Researcher: How does an antibody hold a surface where long, positively charged side chains lie among small nonpolar patches? The target is bacterial S-adenosylmethionine decarboxylase proenzyme, and the binder is an antibody Fv.

Target sequence: MDDAKRDPGPTTPTVAVPAFAPGLHLLADFWDCRGLRDAEGIERALRKAADACGATVLAVTLHGFGDTGGITGVALLAESHISIHTWPETGYAALDIFMCGRCDPRRAVPVLETHFAPGRVTVSEHRRG

Starting binder: VH: EVQLQQSGAELVKPGASVKLSCTASGFTLTDSFIHWVKQRPEQGLEWIGRIAPEFGRTKYDPKFQGKATITADTSSNSAYLQLSSLTSEDTAVYYCSRDVDIGGMEYWGQGTLVTVSA VL: DIQMTQSPSSLSASLGGKVTITCKASQDVFYVLAWYQHKPGKGPRLLIHYADDLEPGIPSRFSGSGSGRDYSFSISNLEPEDIATYYCLQALTPSTFGGGTKLEIK

Structure prediction before any mutation:
Amino acid sequence: MDDAKRDPGPTTPTVAVPAFAPGLHLLADFWDCRGLRDAEGIERALRKAADACGATVLAVTLHGFGDTGGITGVALLAESHISIHTWPETGYAALDIFMCGRCDPRRAVPVLETHFAPGRVTVSEHRRG
Amino acid sequence: EVQLQQSGAELVKPGASVKLSCTASGFTLTDSFIHWVKQRPEQGLEWIGRIAPEFGRTKYDPKFQGKATITADTSSNSAYLQLSSLTSEDTAVYYCSRDVDIGGMEYWGQGTLVTVSA
Amino acid sequence: DIQMTQSPSSLSASLGGKVTITCKASQDVFYVLAWYQHKPGKGPRLLIHYADDLEPGIPSRFSGSGSGRDYSFSISNLEPEDIATYYCLQALTPSTFGGGTKLEIK
Repeated sequence: MDDAKRDPGPTTPTVAVPAFAPGLHLLADFWDCRGLRDAEGIERALRKAADACGATVLAVTLHGFGDTGGITGVALLAESHISIHTWPETGYAALDIFMCGRCDPRRAVPVLETHFAPGRVTVSEHRRG
Repeated sequence: EVQLQQSGAELVKPGASVKLSCTASGFTLTDSFIHWVKQRPEQGLEWIGRIAPEFGRTKYDPKFQGKATITADTSSNSAYLQLSSLTSEDTAVYYCSRDVDIGGMEYWGQGTLVTVSA
Repeated sequence: DIQMTQSPSSLSASLGGKVTITCKASQDVFYVLAWYQHKPGKGPRLLIHYADDLEPGIPSRFSGSGSGRDYSFSISNLEPEDIATYYCLQALTPSTFGGGTKLEIK
């Protein structure tokens, strides 16, 4: 989709967000992390990240991979989800944080950064709806 | 049993350097952060910095940039704090600790007293 | 830098009583705040992490609460073993301890 309307790039929003907007979706890339093999710690981090956003955790499902120790999984929320996939062999974690408009997914990032202590972080934000 | 055993007390002269050690048992250093914390006599706790031993990556409180150097040796399961250009302000007990999940250092060493005296 | 203002700096209370200590951060710390007990001659002891999560083995008479910039720590049913200095820590990076609260029991 061409970005003709998401332009303006300036710091001031030009129009109020509609009352019904499904939410905000963050894609976060964490590099040089710790704790990428620790399923129990990852579950706690996901639960606390959701809590910091004001979200309600319904379930957390994680799956560990073979001898690499990588973890993939999701925290299911009443307000949507947080997902993670880790690559311990390179120190990389890919996260996505999607929450409906009553929660602020940006608040999850400092909590997850505290747990994983990445050396480098990139985050992109995507409005849905 | 998780333990952090710190090196013994140091009596050092101003201008010198000292290197303190913190050896882990009951866990592998690569699975944690190791933090260093300073307490001067009759004063509160100050966070110095931490290391992520798997990648050797450190972060410091700006006050300790240039004063403190934190390193780790995963083969000996040990972390180190080097303090340079010592002054009387560096006389303190220094603690190492292992963090837990978000917001907590669960395990602490016994502390190492460094005394800087002419 | 995030500054932590811990109040009060000292407290005196009776056995069986309740005390509350507060920490105010200079900016939002997103619940990434811990409470420590420190006794002379020992390393600090983690009591509470992530604002209100009680560590295993810590009695339920210890509690934490708060959000944003404002956090509180309470001890109910005070016992003699609670004589110590208590610290908050905002554990974002770089981390910052509060100034401490010395608790005495009469």

Modeller: All structures and binding effects here are computed, not measured. H: and L: mark heavy and light chain residues, numbered sequentially along each chain, and unprefixed residues are the target's.

At the start, H:Asp99, H:Asp101, L:Asp53 and L:Asp28 form salt bridges with Arg34, Arg44, Lys48 and Arg107, respectively. Nonpolar side chains cover the helical surface around Pro110, Val111 and Thr114. Each round modifies the running best and is compared with it.

Researcher: What does L:D53T do in CDR-L2?

Modeller: The predicted effect is strongly negative. L:Asp53 pairs with Lys48, whereas the threonine variant cannot be placed reliably on the target. Losing that charge pairing is a plausible cause.

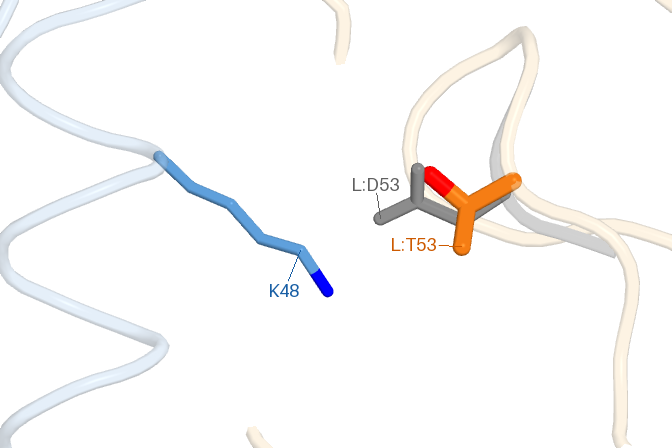
L:D53T laid onto the earlier pose beside Lys48, with the old side chain gray, the new one orange and the target blue. Each close-up shows one of several predicted models, with close polar atoms joined by dashes; the discussion ignores those that don't recur across predictions.

Researcher: And L:F30W, a larger aromatic ring in CDR-L1?

Modeller: It is predicted to be very harmful. L:Phe30 rests against Arg107 and Pro110, and with tryptophan the binding mode becomes uncertain. The larger ring may not fit that helical surface.

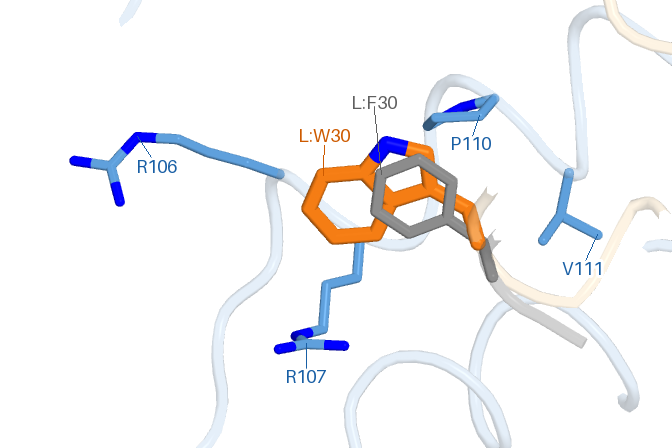
L:F30W with Arg106, Arg107, Pro110 and Val111.

Researcher: What about reversing a charge in that loop with L:D28R?

Modeller: Predicted binding is greatly reduced. The aspartate pairs with Arg107, so arginine would presumably turn attraction into repulsion, although no dependable pose emerges to show it. The starting design remains the running best.

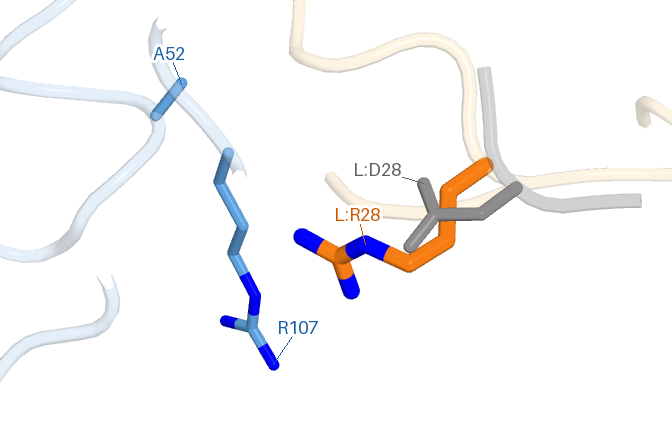
L:D28R with Ala52 and Arg107.

Researcher: How do H:S32T in CDR-H1 and H:D101Y in CDR-H3 fare together?

Modeller: They give a predicted loss. H:Ser32 grazes Arg34, while threonine makes no lasting contact. H:Tyr101 lies against Asp38 in place of the aspartate's bridge to Arg44, and L:Asp52 picks up Lys48. Neither substitution can be blamed individually.

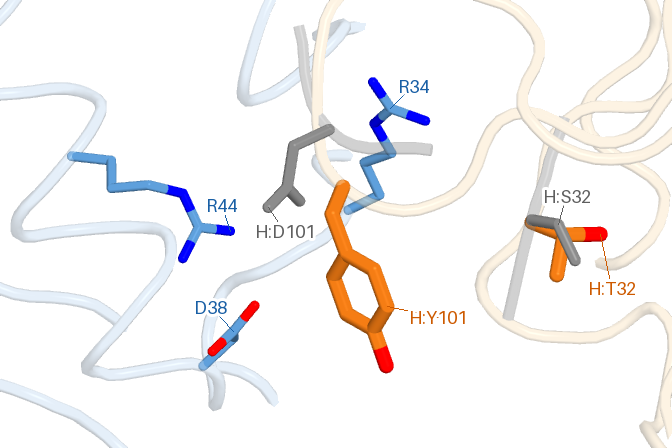
H:S32T and H:D101Y with Arg34, Asp38 and Arg44, the old binder laid onto the new pose.

Researcher: And H:D101P alone?

Modeller: It is predicted to be neutral, so the aspartate stays. Proline gives up the Arg44 bridge and only brushes Arg34, Asp38 and His115. The binder shifts and H:Ile102 leaves His115, but L:Tyr31 reaches Asp51 and L:Asp52 pairs with Lys48. The Arg44 bridge thus appears replaceable.

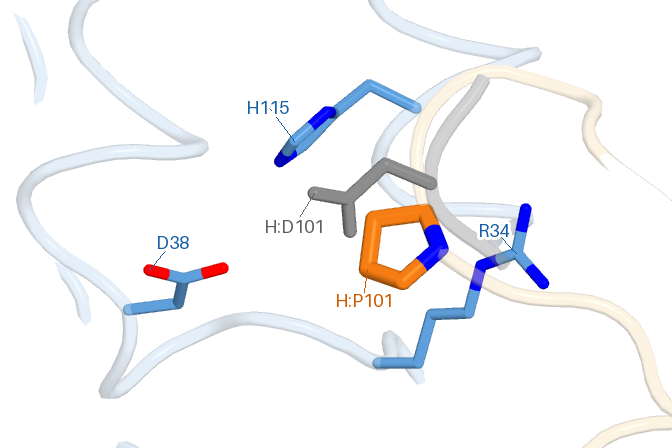
H:D101P with Arg34, Asp38 and His115, the old binder laid onto the new pose.

Researcher: What happens when H:D99E lengthens an acid in CDR-H3?

Modeller: Predicted binding is improved, making this the running best. Glutamate loses the Arg34 bridge and finds no stable partner, but the pose moves. H:Arg50 hydrogen-bonds to the Thr114 backbone, while Lys48 exchanges L:Asp53 for H:Asp101 and bonds to the H:Ile102 backbone. H:Arg57 loses its packing on Asp32, and L:Leu92 leaves Pro110. The benefit seems to come from the rearrangement as a whole.

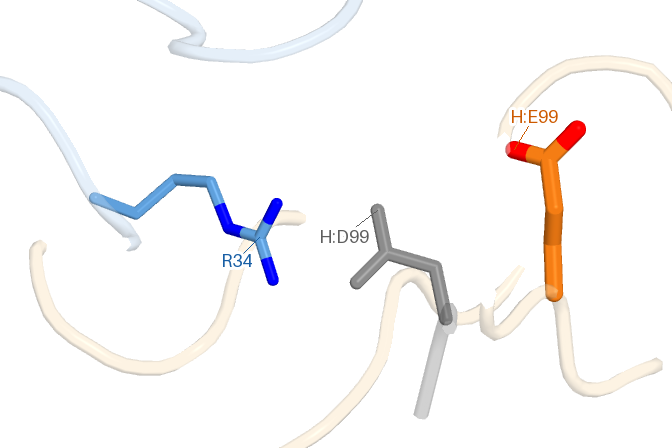
H:D99E beside Arg34.

Researcher: What does H:F33L in CDR-H1 bring?

Modeller: A predicted gain, which is carried forward. Leucine covers Arg34 and Ala117 just as phenylalanine does, so an aromatic ring seems unnecessary here. The smaller side chain may let its neighbours settle differently: H:Glu54 pairs with Arg37, H:Phe55 meets Gly91 and H:Ile102 reaches Ala45, although the two new hydrogen bonds from the previous round disappear.

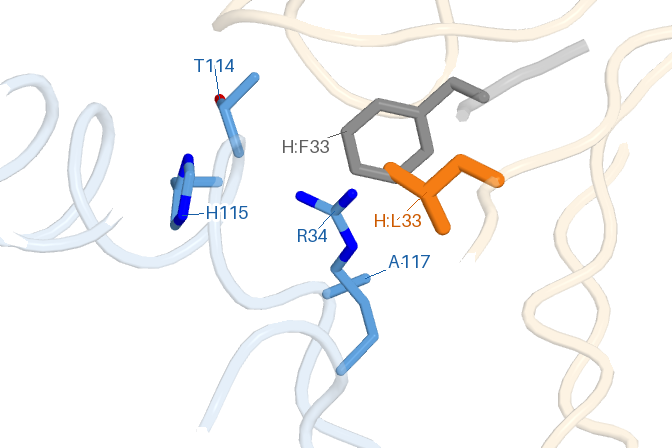
H:F33L with Arg34, Thr114, His115 and Ala117.

Researcher: How does the charge reversal H:E54R in CDR-H2 turn out?

Modeller: Predicted binding is unchanged, and glutamate stays. Arginine replaces the Arg37 bridge with a like-charge encounter, but hydrogen-bonds to the backbone of Pro88 and Glu89. H:Asp31 also meets Arg34, and L:His49 bonds to Lys48. These additions may offset the repulsion.

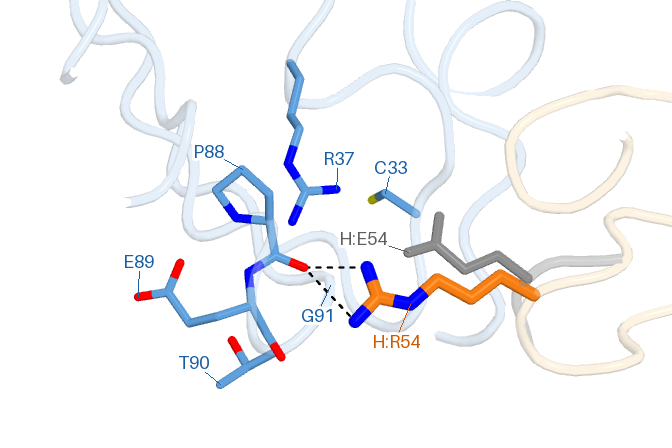
H:E54R with Arg37, Pro88 and Glu89.

Researcher: What about L:D28W with L:V32L, both in CDR-L1?

Modeller: The pair is predicted to be deleterious. Tryptophan trades the Arg107 salt bridge for packing against that arginine and Pro8, Gly9 and Pro10. Leucine sits more fully on Val111 and Thr114 than valine, while the H:Glu54 bridge is lost. The effects cannot be separated, but the result fits L:D28R in suggesting that this position favors an acid.

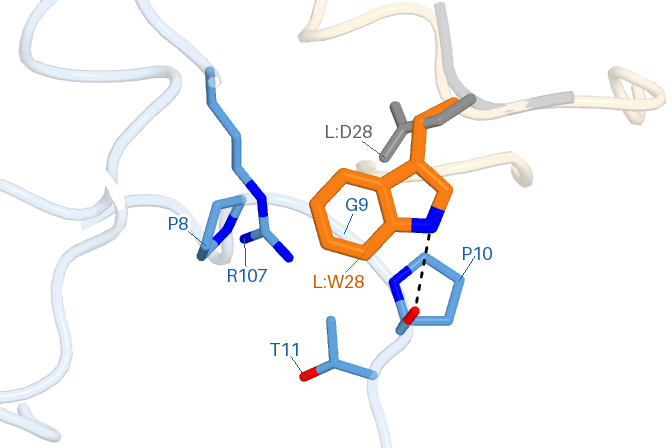
L:D28W with Pro8, Gly9, Pro10 and Arg107.

Researcher: And L:Y31I in the same loop?

Modeller: The predicted effect is negative. Tyrosine spans Asp51 and Ala52, whereas isoleucine keeps only Asp51. Some contacts form elsewhere, but the bridges from H:Glu54 to Arg37 and from H:Asp101 to Lys48 vanish. The branched side chain may suit this spot less well than a flat ring.

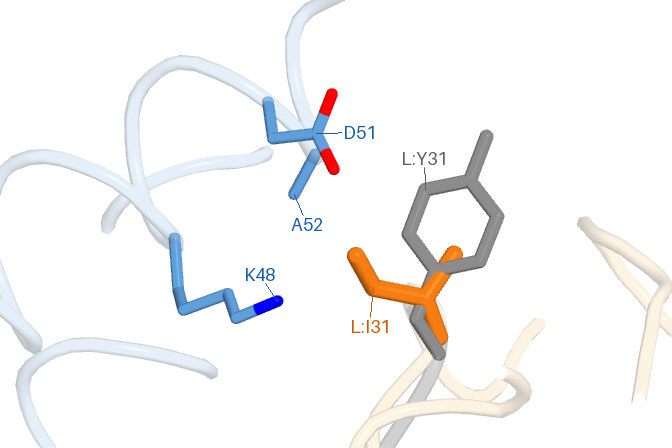
L:Y31I with Lys48, Asp51 and Ala52.

Researcher: What if H:I102P in CDR-H3 is combined with L:Y31R?

Modeller: The combination is predicted to be harmless, with no advantage to carry forward. Proline keeps isoleucine's contacts with Thr114 and His115 but drops Ala45 and Lys48, and arginine merely skims Asp51. In the shifted pose, H:Arg57 pairs with Asp32 and H:Glu99 with Arg34, perhaps compensating. So tyrosine is not indispensable, at least in this combination.

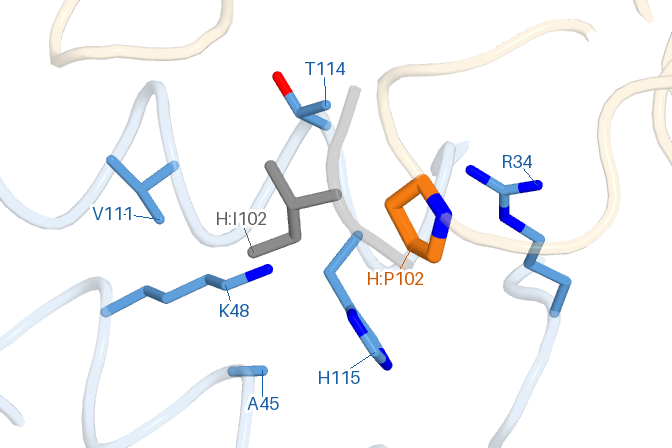
H:I102P with Ala45, Lys48, Thr114 and His115.

Researcher: What does H:R50L do in CDR-H2?

Modeller: It is predicted to be harmful. Arginine has only a glancing contact with Ala117, and leucine has none that persists. L:His49 even gains a hydrogen bond to Lys48, so the contacts do not explain the result.

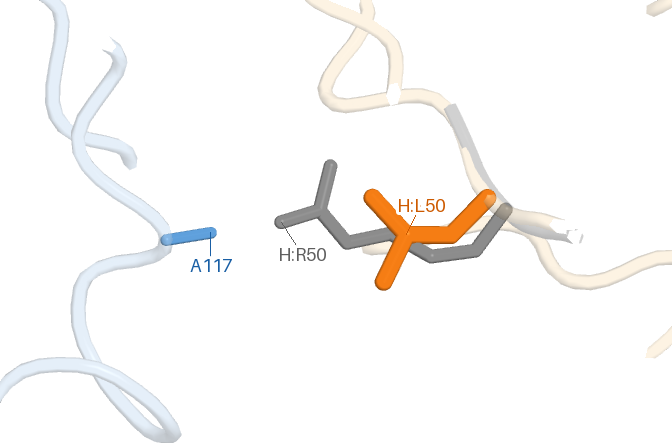
H:R50L beside Ala117.

Researcher: How about H:E99D with H:D101E, swapping the two CDR-H3 acids?

Modeller: This is predicted to be beneficial and becomes the running best. Where glutamate only grazed Thr114, the restored H:Asp99 holds Arg34 through a salt bridge and a backbone hydrogen bond. H:Glu101 keeps Arg44, gives up Lys48 and packs against His115. H:Ile102 adds a backbone bond to His115 and L:Tyr50 meets Val111, though the Arg37 and Gly91 contacts go.

Neither substitution is isolated. Since the opposite change at H:99 also gave a predicted gain, the preferred acid length probably depends on its neighbours.

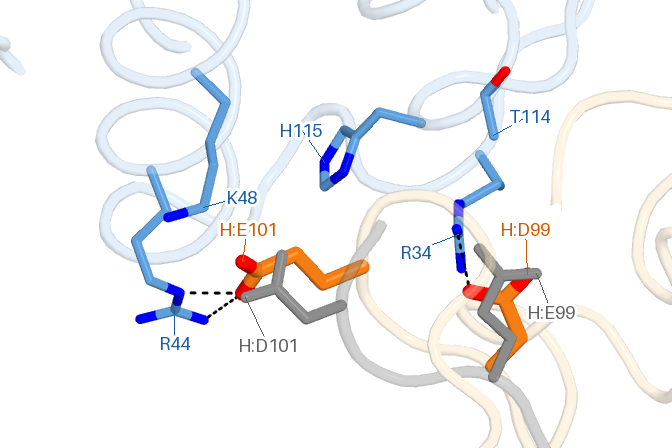
H:E99D and H:D101E with Arg34, Arg44, Lys48 and His115.

Researcher: And H:R50Q?

Modeller: The predicted effect is neutral, and arginine is retained. Glutamine touches Ala117 just as lightly, while H:Arg57 loses its bond to the Asp32 backbone and H:Glu101 its packing on His115. Polarity may matter more than charge here, although leucine was compared on a different background.

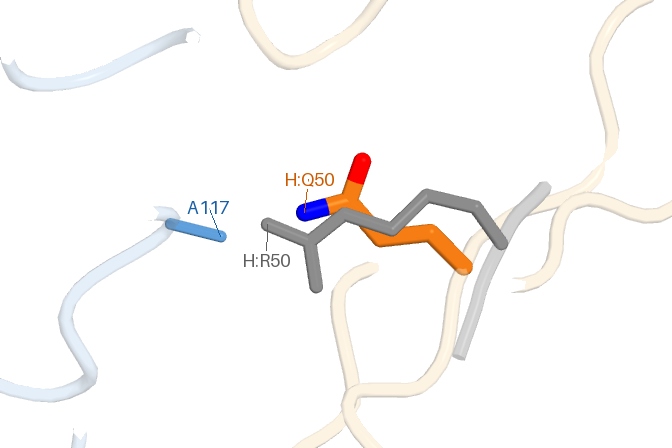
H:R50Q beside Ala117.

Researcher: What follows from adding a side chain in CDR-H3 with H:G103Q?

Modeller: A large predicted loss. Glycine lies just within reach of Thr114, and glutamine finds no consistent partner. L:Val32 gains packing on Thr114, but neighbouring H:Ile102 loses both its packing and its hydrogen bond with His115, suggesting a disturbed loop.

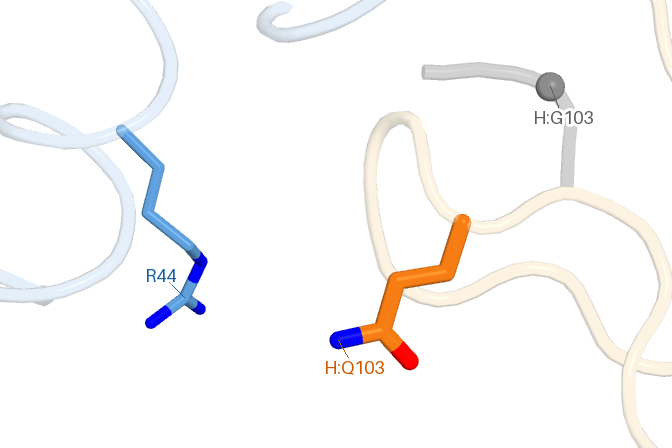
H:G103Q with Arg44, the old binder laid onto the new pose.

Researcher: And an aromatic there, H:G103F?

Modeller: Predicted binding is sharply reduced. Phenylalanine also fails to engage the target. H:Ile102 comes off Lys48 and Val111, while H:Glu101 loses its packing on Arg44 and approaches the like-charged Asp38. With polar and aromatic replacements both faring poorly, the loop probably needs glycine's small size or backbone freedom.

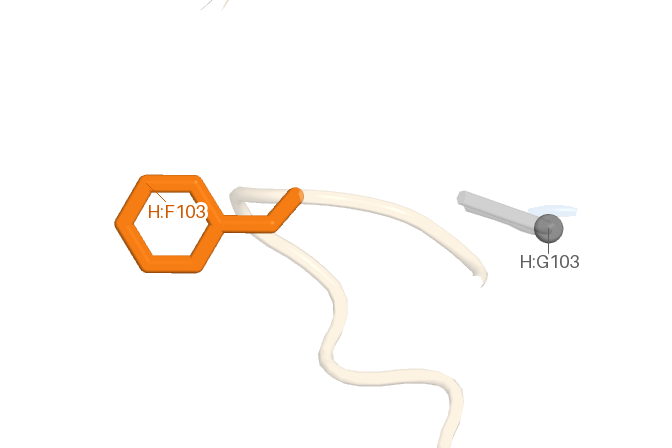
H:G103F, with the old binder laid onto the new pose and no target residue near enough to draw.

Researcher: Which design is best overall?

Modeller: The one from the acid swap. It differs from the start by H:F33L and H:D101E, since H:99 has returned to aspartate. Its predicted binding is greatly improved, and its interface is modelled with confidence.

Final binder: VH: EVQLQQSGAELVKPGASVKLSCTASGFTLTDSLIHWVKQRPEQGLEWIGRIAPEFGRTKYDPKFQGKATITADTSSNSAYLQLSSLTSEDTAVYYCSRDVEIGGMEYWGQGTLVTVSA VL: DIQMTQSPSSLSASLGGKVTITCKASQDVFYVLAWYQHKPGKGPRLLIHYADDLEPGIPSRFSGSGSGRDYSFSISNLEPEDIATYYCLQALTPSTFGGGTKLEIK

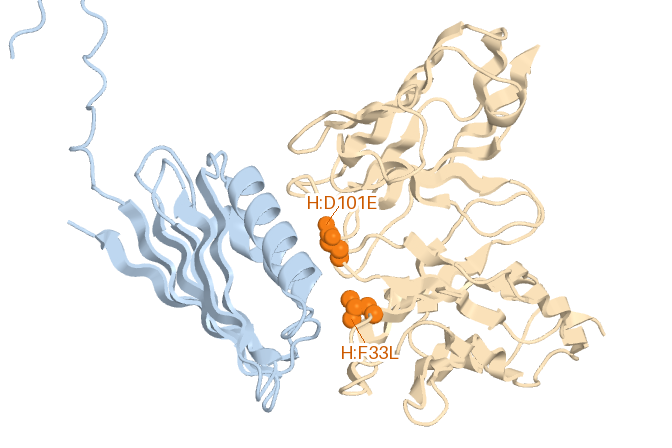
The whole final complex, with the target pale blue, the binder pale orange and the side chains that differ from the start as orange spheres.

Researcher: So what does this target want from a binder?

Modeller: The predictions favor acids facing its basic residues: L:Asp28 at Arg107, L:Asp53 at Lys48, and the pair H:Asp99 and H:Glu101 at Arg34 and Arg44. The light chain acids appear harder to replace, while the heavy chain can trade bridges as the pose shifts.

Between the charges, they favor well-fitted nonpolar side chains: H:Leu33 on Arg34 and Ala117, L:Phe30 on Arg107 and Pro110, and H:Ile102 across Lys48, Val111, Thr114 and His115. L:Tyr31 covers Ala52. L:Tyr50 and H:Arg57 add hydrogen bonds to the target's backbone, though neither was varied.

The predictions argue against removing those light chain acids, enlarging L:Phe30 to tryptophan, or placing isoleucine at L:31 or leucine at H:50. They also favor keeping glycine at H:103, which makes little contact itself but appears to let its neighbours reach the target.